Nanobody swaps against a DUF2577 domain-containing protein

The starting design is a 119-residue nanobody that lies against its target, a DUF2577 domain-containing protein, using its CDR loops and part of its framework face. All structures here are predicted, and the binding outcomes are computed from their interfaces rather than measured.

Target sequence: MLDIIKKASLSAVGSTNPVAVQYGTVTSVHPLEVNVDQRFSLTEDFLVVGESMTEYKLTISGEEYIIRKGLAIGDTVLLIRYQGGQTYLVLDRLVKHHDSAGRND

Starting nanobody: QVQLVESGGGLVQAGGSLRLSCAASGITGPLVYDGWYRQAPGKERELVAGINVESGRTYYADSVKGRFTISRDNAKNTVYLQMNSLKPEDTAVYYCAARTYSDGHEQYWGQGTQVTVSS

The two are predicted to dock like this:
Amino acid sequence: MLDIIKKASLSAVGSTNPVAVQYGTVTSVHPLEVNVDQRFSLTEDFLVVGESMTEYKLTISGEEYIIRKGLAIGDTVLLIRYQGGQTYLVLDRLVKHHDSAGRND
Amino acid sequence: QVQLVESGGGLVQAGGSLRLSCAASGITGPLVYDGWYRQAPGKERELVAGINVESGRTYYADSVKGRFTISRDNAKNTVYLQMNSLKPEDTAVYYCAARTYSDGHEQYWGQGTQVTVSS
């Protein structure tokens, strides 16, 4: 009896789509599309993009310098699912760690 | 069982037009998104156009803006892609995708329809 009640309670909470951390892959940039855990794709209406994920340029003496590149196809991103599950925050771009002596990748 | 059935593909001369249709059946949760994707031989599948079901907002890849129009008949659960001014580089298998939201997001794919644009 207790195990059935516990499973039913956990299922009920899960159906509310609580806040979760997930990974995504950028599959398009114009328009922005992110594939979540290789299961489904989200376009801009379902994404909130952190400012640090956008391109940042400086113009000095009439010349442009790209200081930070925007999201690119193939980038792995850290996603925060909002409560309710409809909207995802693109929080950060993930990179592989490379040691300097034995670089692989 | 959810089914997406594409139709309207075929062979067309450059500069011509085609209209693709994708009819969805067996959908049990709210539809929230429809999209058209394409895959040319040796290339990855790419987003062509998408539509938010609730808002009606549309999205287009830069390569098709001004030439392609996505639209939806909500009563029939059918999404369309009007393709004008077709180019040989538009040659690909076109897939529709639908995403539902009820107990989480679920995305479904059609079988694909071939579009071939000859020069």

Numbering runs sequentially along each chain and follows no antibody scheme. In the binder's framework, Y37 hydrogen-bonds to target E33, and L47 rests on target P31 and E33. CDR1 sets Y33 against target T43. CDR2 presents N52, R57 and Y59 to the target's acidic E44–D45 loop. CDR3 spreads R99, Y101, H105 and Q107 over a target surface formed by F40, S41, F46, N17 and the G84–Q86 loop. Every swap is in the binder and is made on the current lead, initially this design.

1. Y101→H + H105→F. In CDR3, Y101 hydrogen-bonds to target N17 and the G84 backbone, while H105 lies on target F40 and bonds to the G85 backbone. Predicted binding is much weaker than for the starting design. No reliable pose emerges, so new contacts cannot be read. Phenylalanine cannot keep histidine's hydrogen bond, which may contribute.

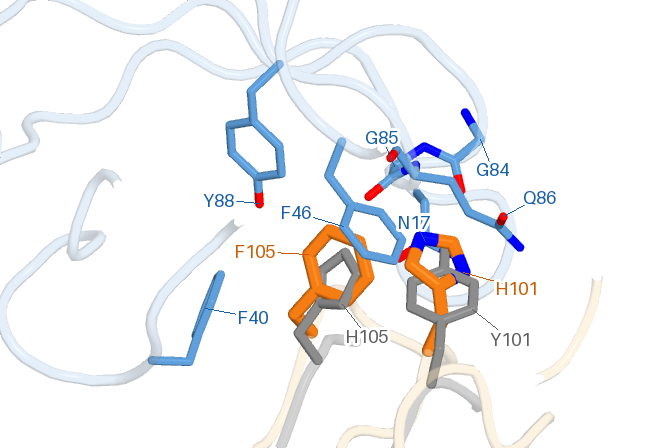
Binder swaps Y101→H + H105→F, with old side chains gray, new ones orange, and target residues including N17, F40 and G85 blue. In every panel, a dashed line is a polar contact in that particular model; the description keeps to bonds found in a majority of the models.

2. G104→H + H105→Y. G104 only grazes target N17, and its neighbour H105 sits against target F40 and G85. Predicted affinity decreases sharply, and the mutant's placement is uncertain. The loop may need glycine's small size or flexibility, though the swaps cannot be separated.

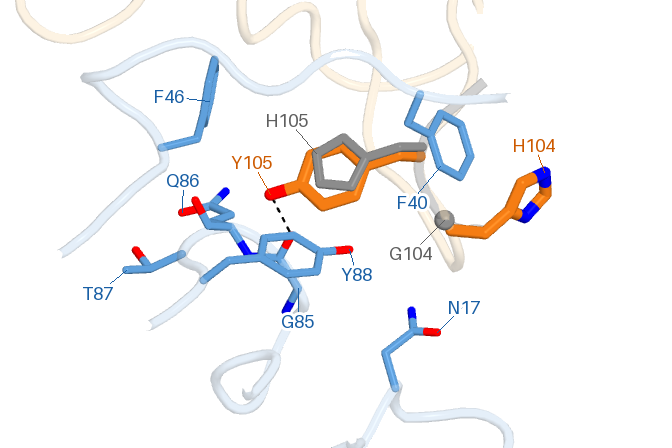
G104→H + H105→Y, shown with target N17, F40 and Y88.

3. Y33→F + G104→Y. Y33 leans on target T43, while G104 brushes target N17. The modelled interaction gets far weaker, leaving no trustworthy pose. Putting a ring in place of glycine is chemically the bigger change, but the missing hydroxyl at 33 could also matter.

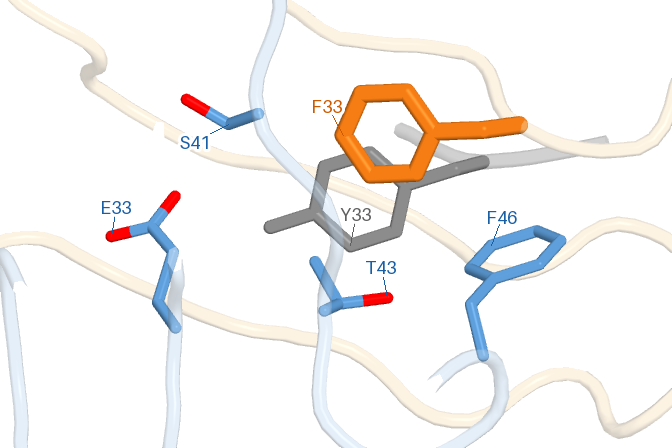
Y33→F beside target E33, S41, T43 and F46.

4. N52→H + Y101→E. N52 in CDR2 hydrogen-bonds to target D45, and Y101 covers target G85 and Q86. The pair is predicted to diminish binding greatly. The complex is too uncertain to inspect, but a flexible, charged glutamate seems a poor substitute for a ring lying on that loop.

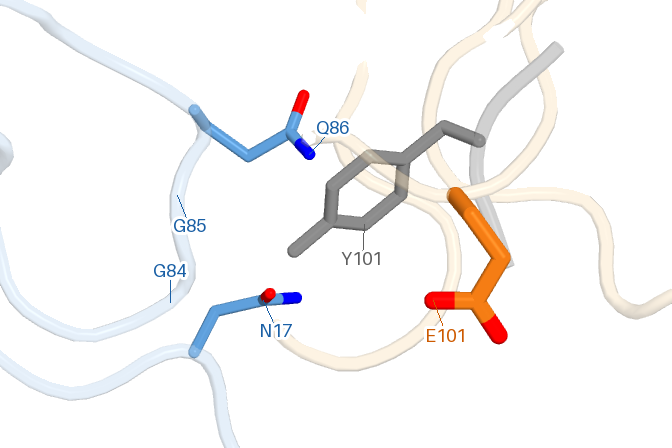
Y101→E with target N17 and G84–Q86.

5. N52→P + H105→F. The outgoing side chains hydrogen-bond to target D45 and the G85 backbone, respectively. Predicted binding is far weaker, with no convincing arrangement of the partners. Neither replacement can donate a side-chain hydrogen bond, and proline may also distort CDR2.

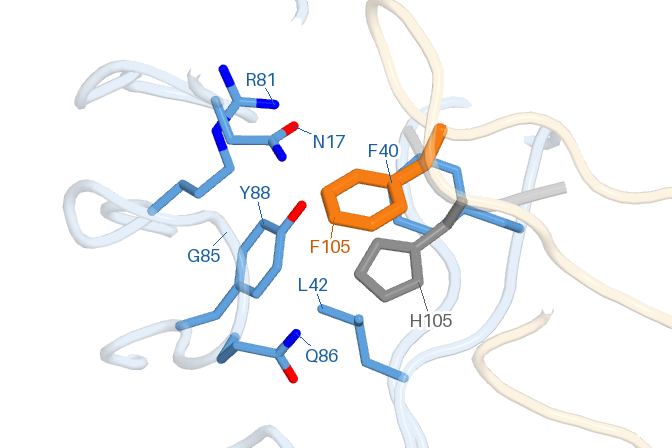
H105→F among target F40, L42, Q86 and Y88.

6. V32→T + Y101→F. V32 in CDR1 just reaches target F46, while Y101 bonds to target N17 and G84 and rests on G85 and Q86. There is a large decrease in predicted affinity. With no dependable pose, the cause could be added polarity near F46, the lost tyrosine hydroxyl, or their combination.

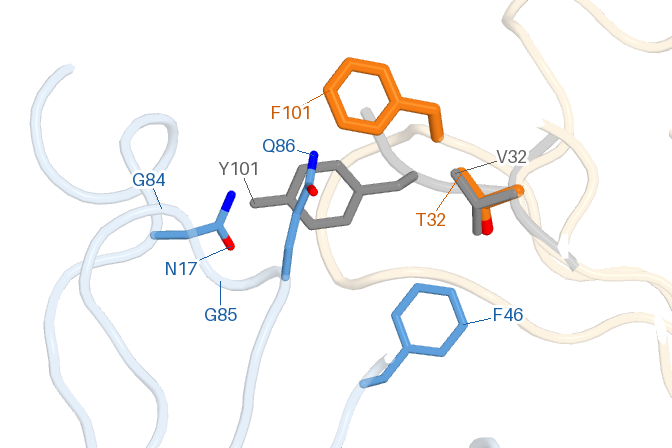
V32→T + Y101→F laid onto the current lead's pose, with target F46, N17 and G84–Q86.

7. Y33→N + N52→G. These positions meet target T43 and D45, respectively. The modelled interaction gets much weaker, and the nanobody has no clear seat. Both side chains shrink, plausibly removing support along this stretch of the target.

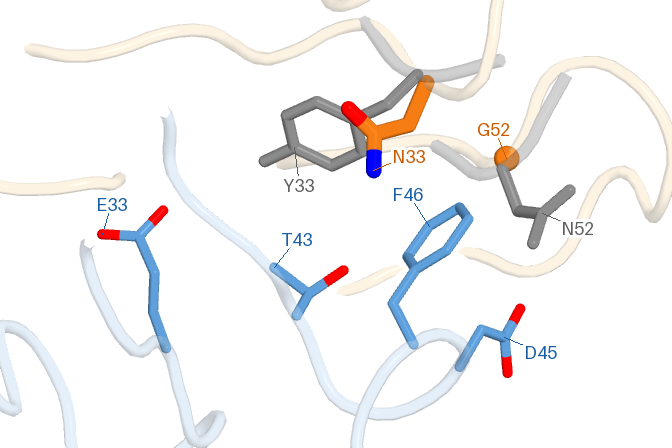
Y33→N + N52→G overlaid on the current lead's pose near target T43 and D45.

8. Y33→N + H105→Y. Y33 contacts target T43, and H105 contacts target F40 and the G85 backbone. Binding is predicted to be far weaker. No pose is secure enough to interpret, though another loss involving Y33→N suggests that the ring there is useful.

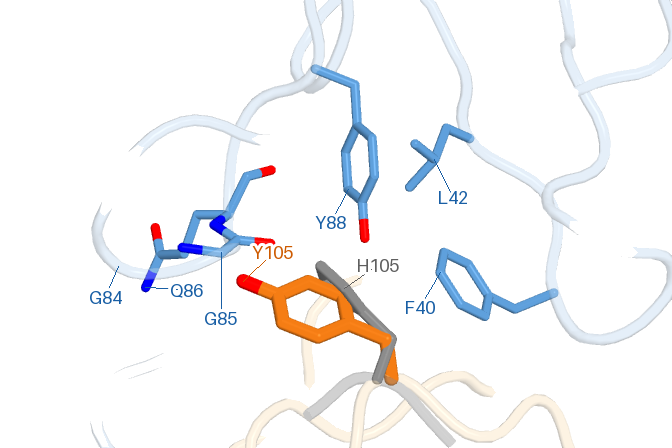
H105→Y placed on the current lead's pose, with target F40, L42 and Y88.

9. N52→R + Q107→R. N52 bonds to target D45, while Q107 in CDR3 lies on target F40 and bonds to the S41 backbone. Predicted affinity decreases steeply, and the docking is unresolved. Arginine would complement D45 in charge, but its length may not fit where these amides sit.

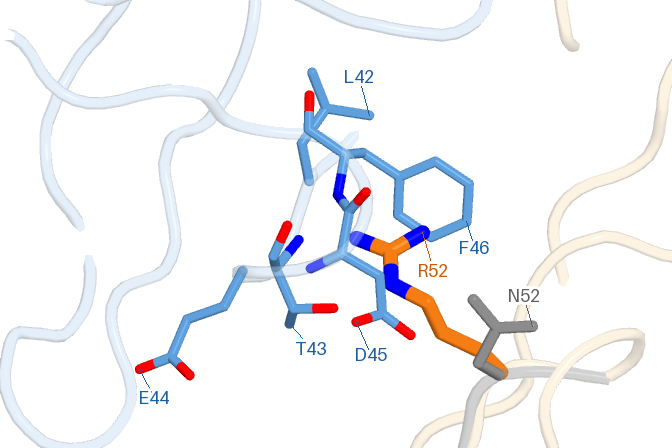
N52→R superposed on the current lead's pose beside target E44, D45 and F46.

10. Y33→W + R99→L. Y33 touches target T43, while R99 in CDR3 stretches over target F40 and F46 and bonds to the S41 backbone. Together the swaps are predicted to diminish binding severely. There is no credible pose to explain this, although tryptophan may be too bulky beside T43.

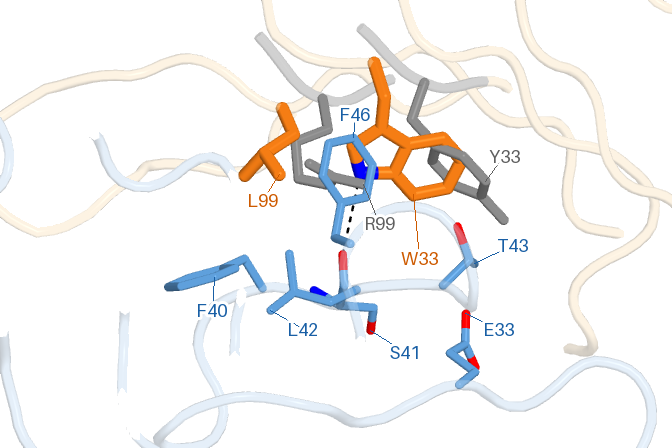
Y33→W + R99→L with target F40, S41, T43 and F46.

11. N52→D + S102→H. N52 engages target D45, and S102 in CDR3 skims target N17. The modelled interaction gets far weaker and yields no firm geometry. Repulsion between the new aspartate and the acidic target loop is a reasonable guess.

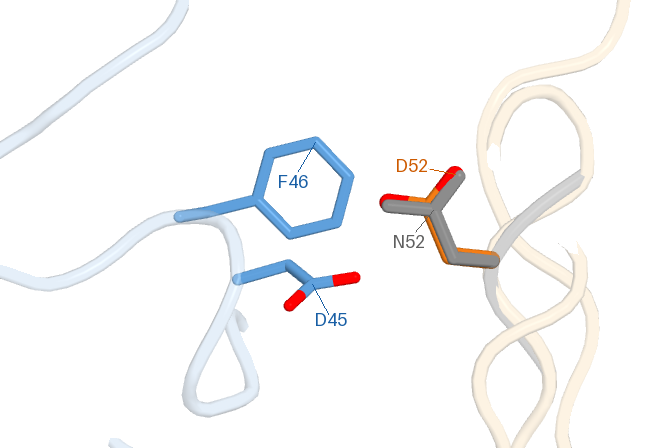
N52→D mapped onto the current lead's pose, with target D45 and F46.

12. R57→Y + Y101→Q. R57 forms salt bridges with target E44 and D45, and Y101 spans target N17 and G84–Q86. Predicted binding is weaker, though by less than in the preceding mutants. The pose is again uncertain; losing the charge at 57 or the ring at 101 could be responsible. The starting design remains the current lead.

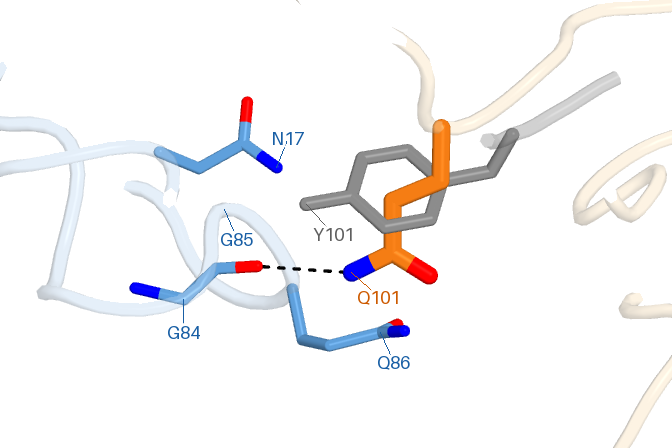
Y101→Q next to target N17, G84, G85 and Q86.

13. R57→K + Y101→F. Again, R57 starts out paired with target E44 and D45, and Y101 is bonded to target N17 and the G84 backbone. Predicted affinity increases, and both swaps pass into the current lead. K57 only brushes D45, while F101 keeps the packing on target G85 and Q86 without the hydrogen bonds. Nearby, the binder's D103 backbone now bonds to N17, and binder H105 gains packing on target F46 and Q86. CDR3 may be settling more snugly, but neither swap is tested alone. Since Y101→F is tolerated here, suspicion in mutant 6 shifts toward V32→T.

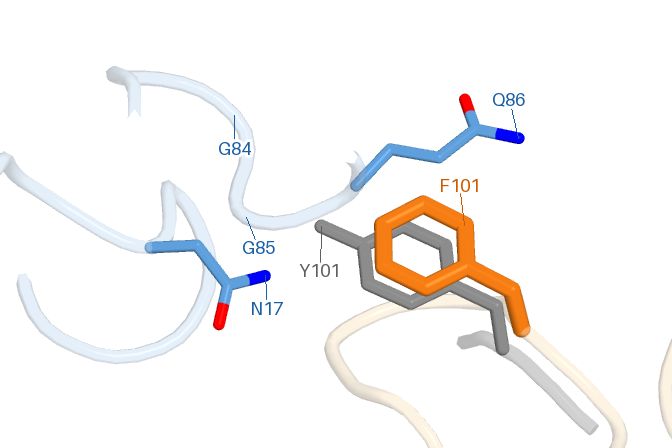
Y101→F alongside target N17 and the G84–Q86 loop.

14. R99→L + H105→Y. In the current lead, both residues lie on target F40, L42 and F46. R99 bonds to the target backbone at S41, and H105 does so at G85 and Q86. The pair is predicted to boost binding, and this mutant becomes the current lead. L99 makes only glancing contact. Y105 covers target F40, L42, F46, Q86 and now Y88, keeping the Q86 backbone bond, and binder Y33 gains a hydrogen bond to target T43. The smaller leucine may make room for tyrosine in this hydrophobic patch. Each swap appeared earlier in losing pairs (mutants 2, 8 and 10), so either they depend on each other or their earlier partners were costly.

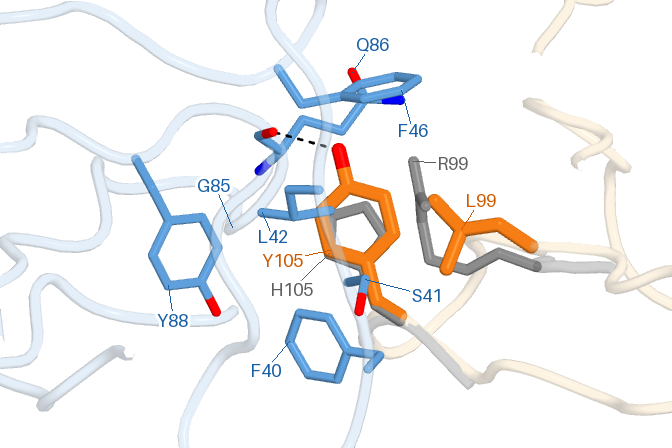
R99→L + H105→Y amid target F40, L42, F46, Q86 and Y88.

15. V32→P + Y105→N. V32 now rests against target F46, and Y105 occupies the patch around target F40 and Y88. Predicted binding is much weaker than for the current lead. P32 has no consistent contact, and binder N52 loses its packing on target D45. N105 touches F40 and hydrogen-bonds to target N17, Y88 and the G85 backbone, but gives up L42 and F46. Those bonds, and contacts gained by binder L99, F101 and G104, apparently cannot repay the lost packing or possible strain from proline.

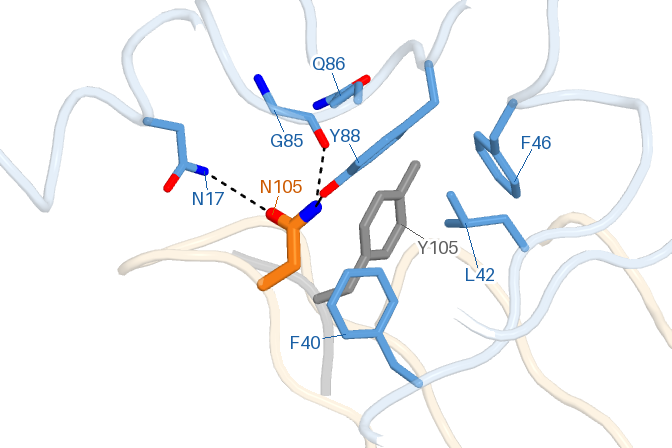
Y105→N with target N17, F40, G85 and Y88.

16. F101→D + Q107→E. F101 lies over target G85 and Q86, while Q107 meets target F40 and the S41 backbone. The modelled interaction gets much weaker. E107 retains glutamine's contacts, whereas D101 trades the ring's packing for a hydrogen bond to Q86. That trade may explain the loss, although extra negative charge at either site could contribute.

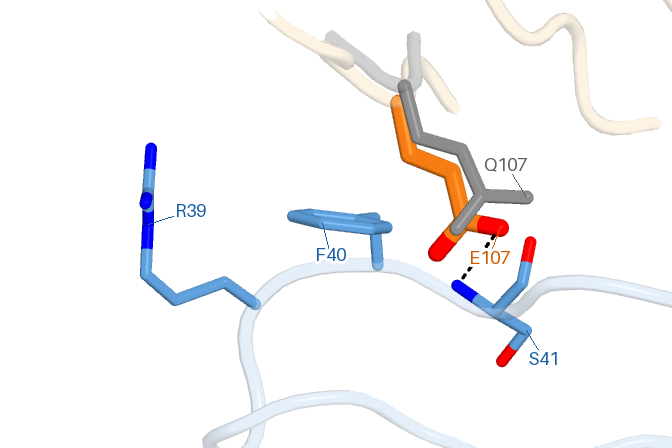
Q107→E beside target R39, F40 and S41.

17. L99→N + Y105→D. L99 lightly borders the target's F40, L42 and F46 patch, on which Y105 sits. Predicted affinity decreases greatly, and no reliable pose remains. Small polar side chains, especially a charged one, would probably shed water here with little packing in return.

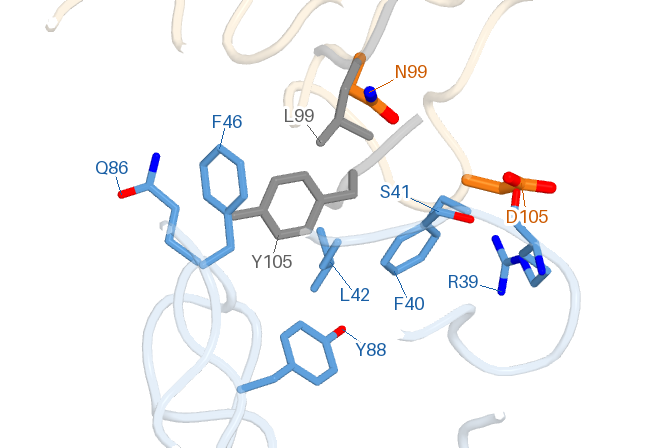
L99→N + Y105→D set onto the current lead's pose, with target F40, L42, F46 and Y88.

18. L99→R + D103→Y. L99 grazes target F40–L42 and F46, and D103 touches S15 in a target helix. Predicted binding is far weaker, so the current lead stands. R99 regains the S41 backbone bond and lies on L42 and F46, while Y103 stays on S15. However, binder V32 loses its packing on F46, and binder Y33 loses its bond to target T43. Arginine may displace CDR1 when Y105 is present, though an effect of Y103 cannot be excluded.

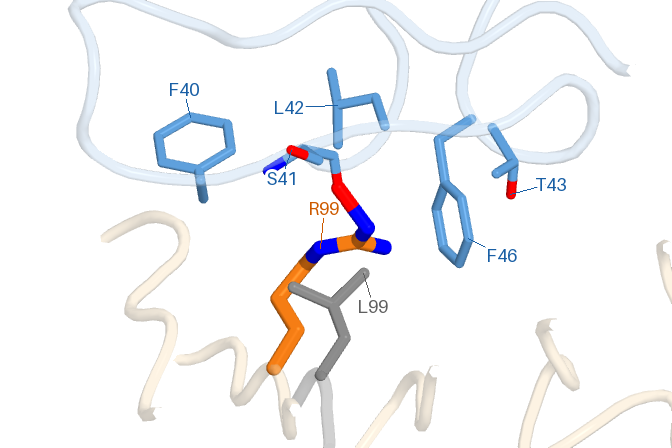
L99→R with target F40–T43 and F46.

The best design overall is mutant 14, carrying R57→K + R99→L + Y101→F + H105→Y. Its predicted binding is much stronger than the starting design's, and its interface is modelled with moderate confidence.

Final nanobody: QVQLVESGGGLVQAGGSLRLSCAASGITGPLVYDGWYRQAPGKERELVAGINVESGKTYYADSVKGRFTISRDNAKNTVYLQMNSLKPEDTAVYYCAALTFSDGYEQYWGQGTQVTVSS

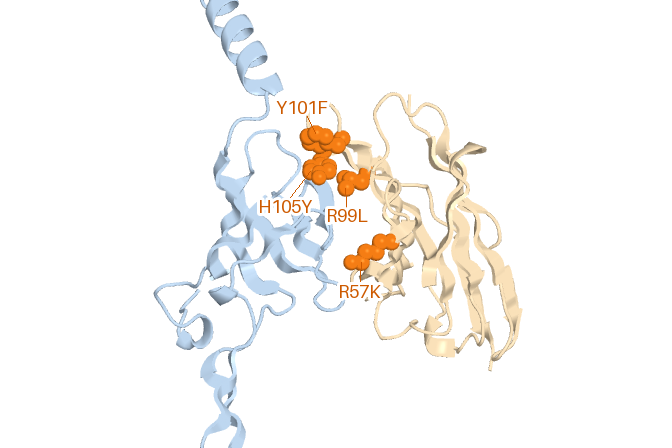
The whole final complex, with the target pale blue, the binder pale orange and side chains that differ from the start as orange spheres.

What the predictions favor against this target is aromatic packing from CDR3. Tyrosine at binder position 105 covers target F40, L42, F46 and Y88 while bonding to the Q86 backbone, with a modest leucine at 99 beside it. Phenylalanine at 101 lies over target G85 and Q86. Because the swaps come in pairs, these single-position preferences are inferences.

Around that core, the favored binder keeps hydrophobic V32 on target F46, Y33 on target T43, and the Q107 amide at the target's S41 backbone. Neutral hydrogen-bond donors N52 and Y59 hold target D45, while salt bridges from position 57 appear dispensable. Framework Y37 and L47 contact target E33 but go untested. The predictions argue against small polar or acidic replacements for the rings at 101 and 105, bulk at 104, and disturbing V32, Y33 or N52. Extra hydrogen bonds appear to be a poor exchange for covering the target's hydrophobic patch.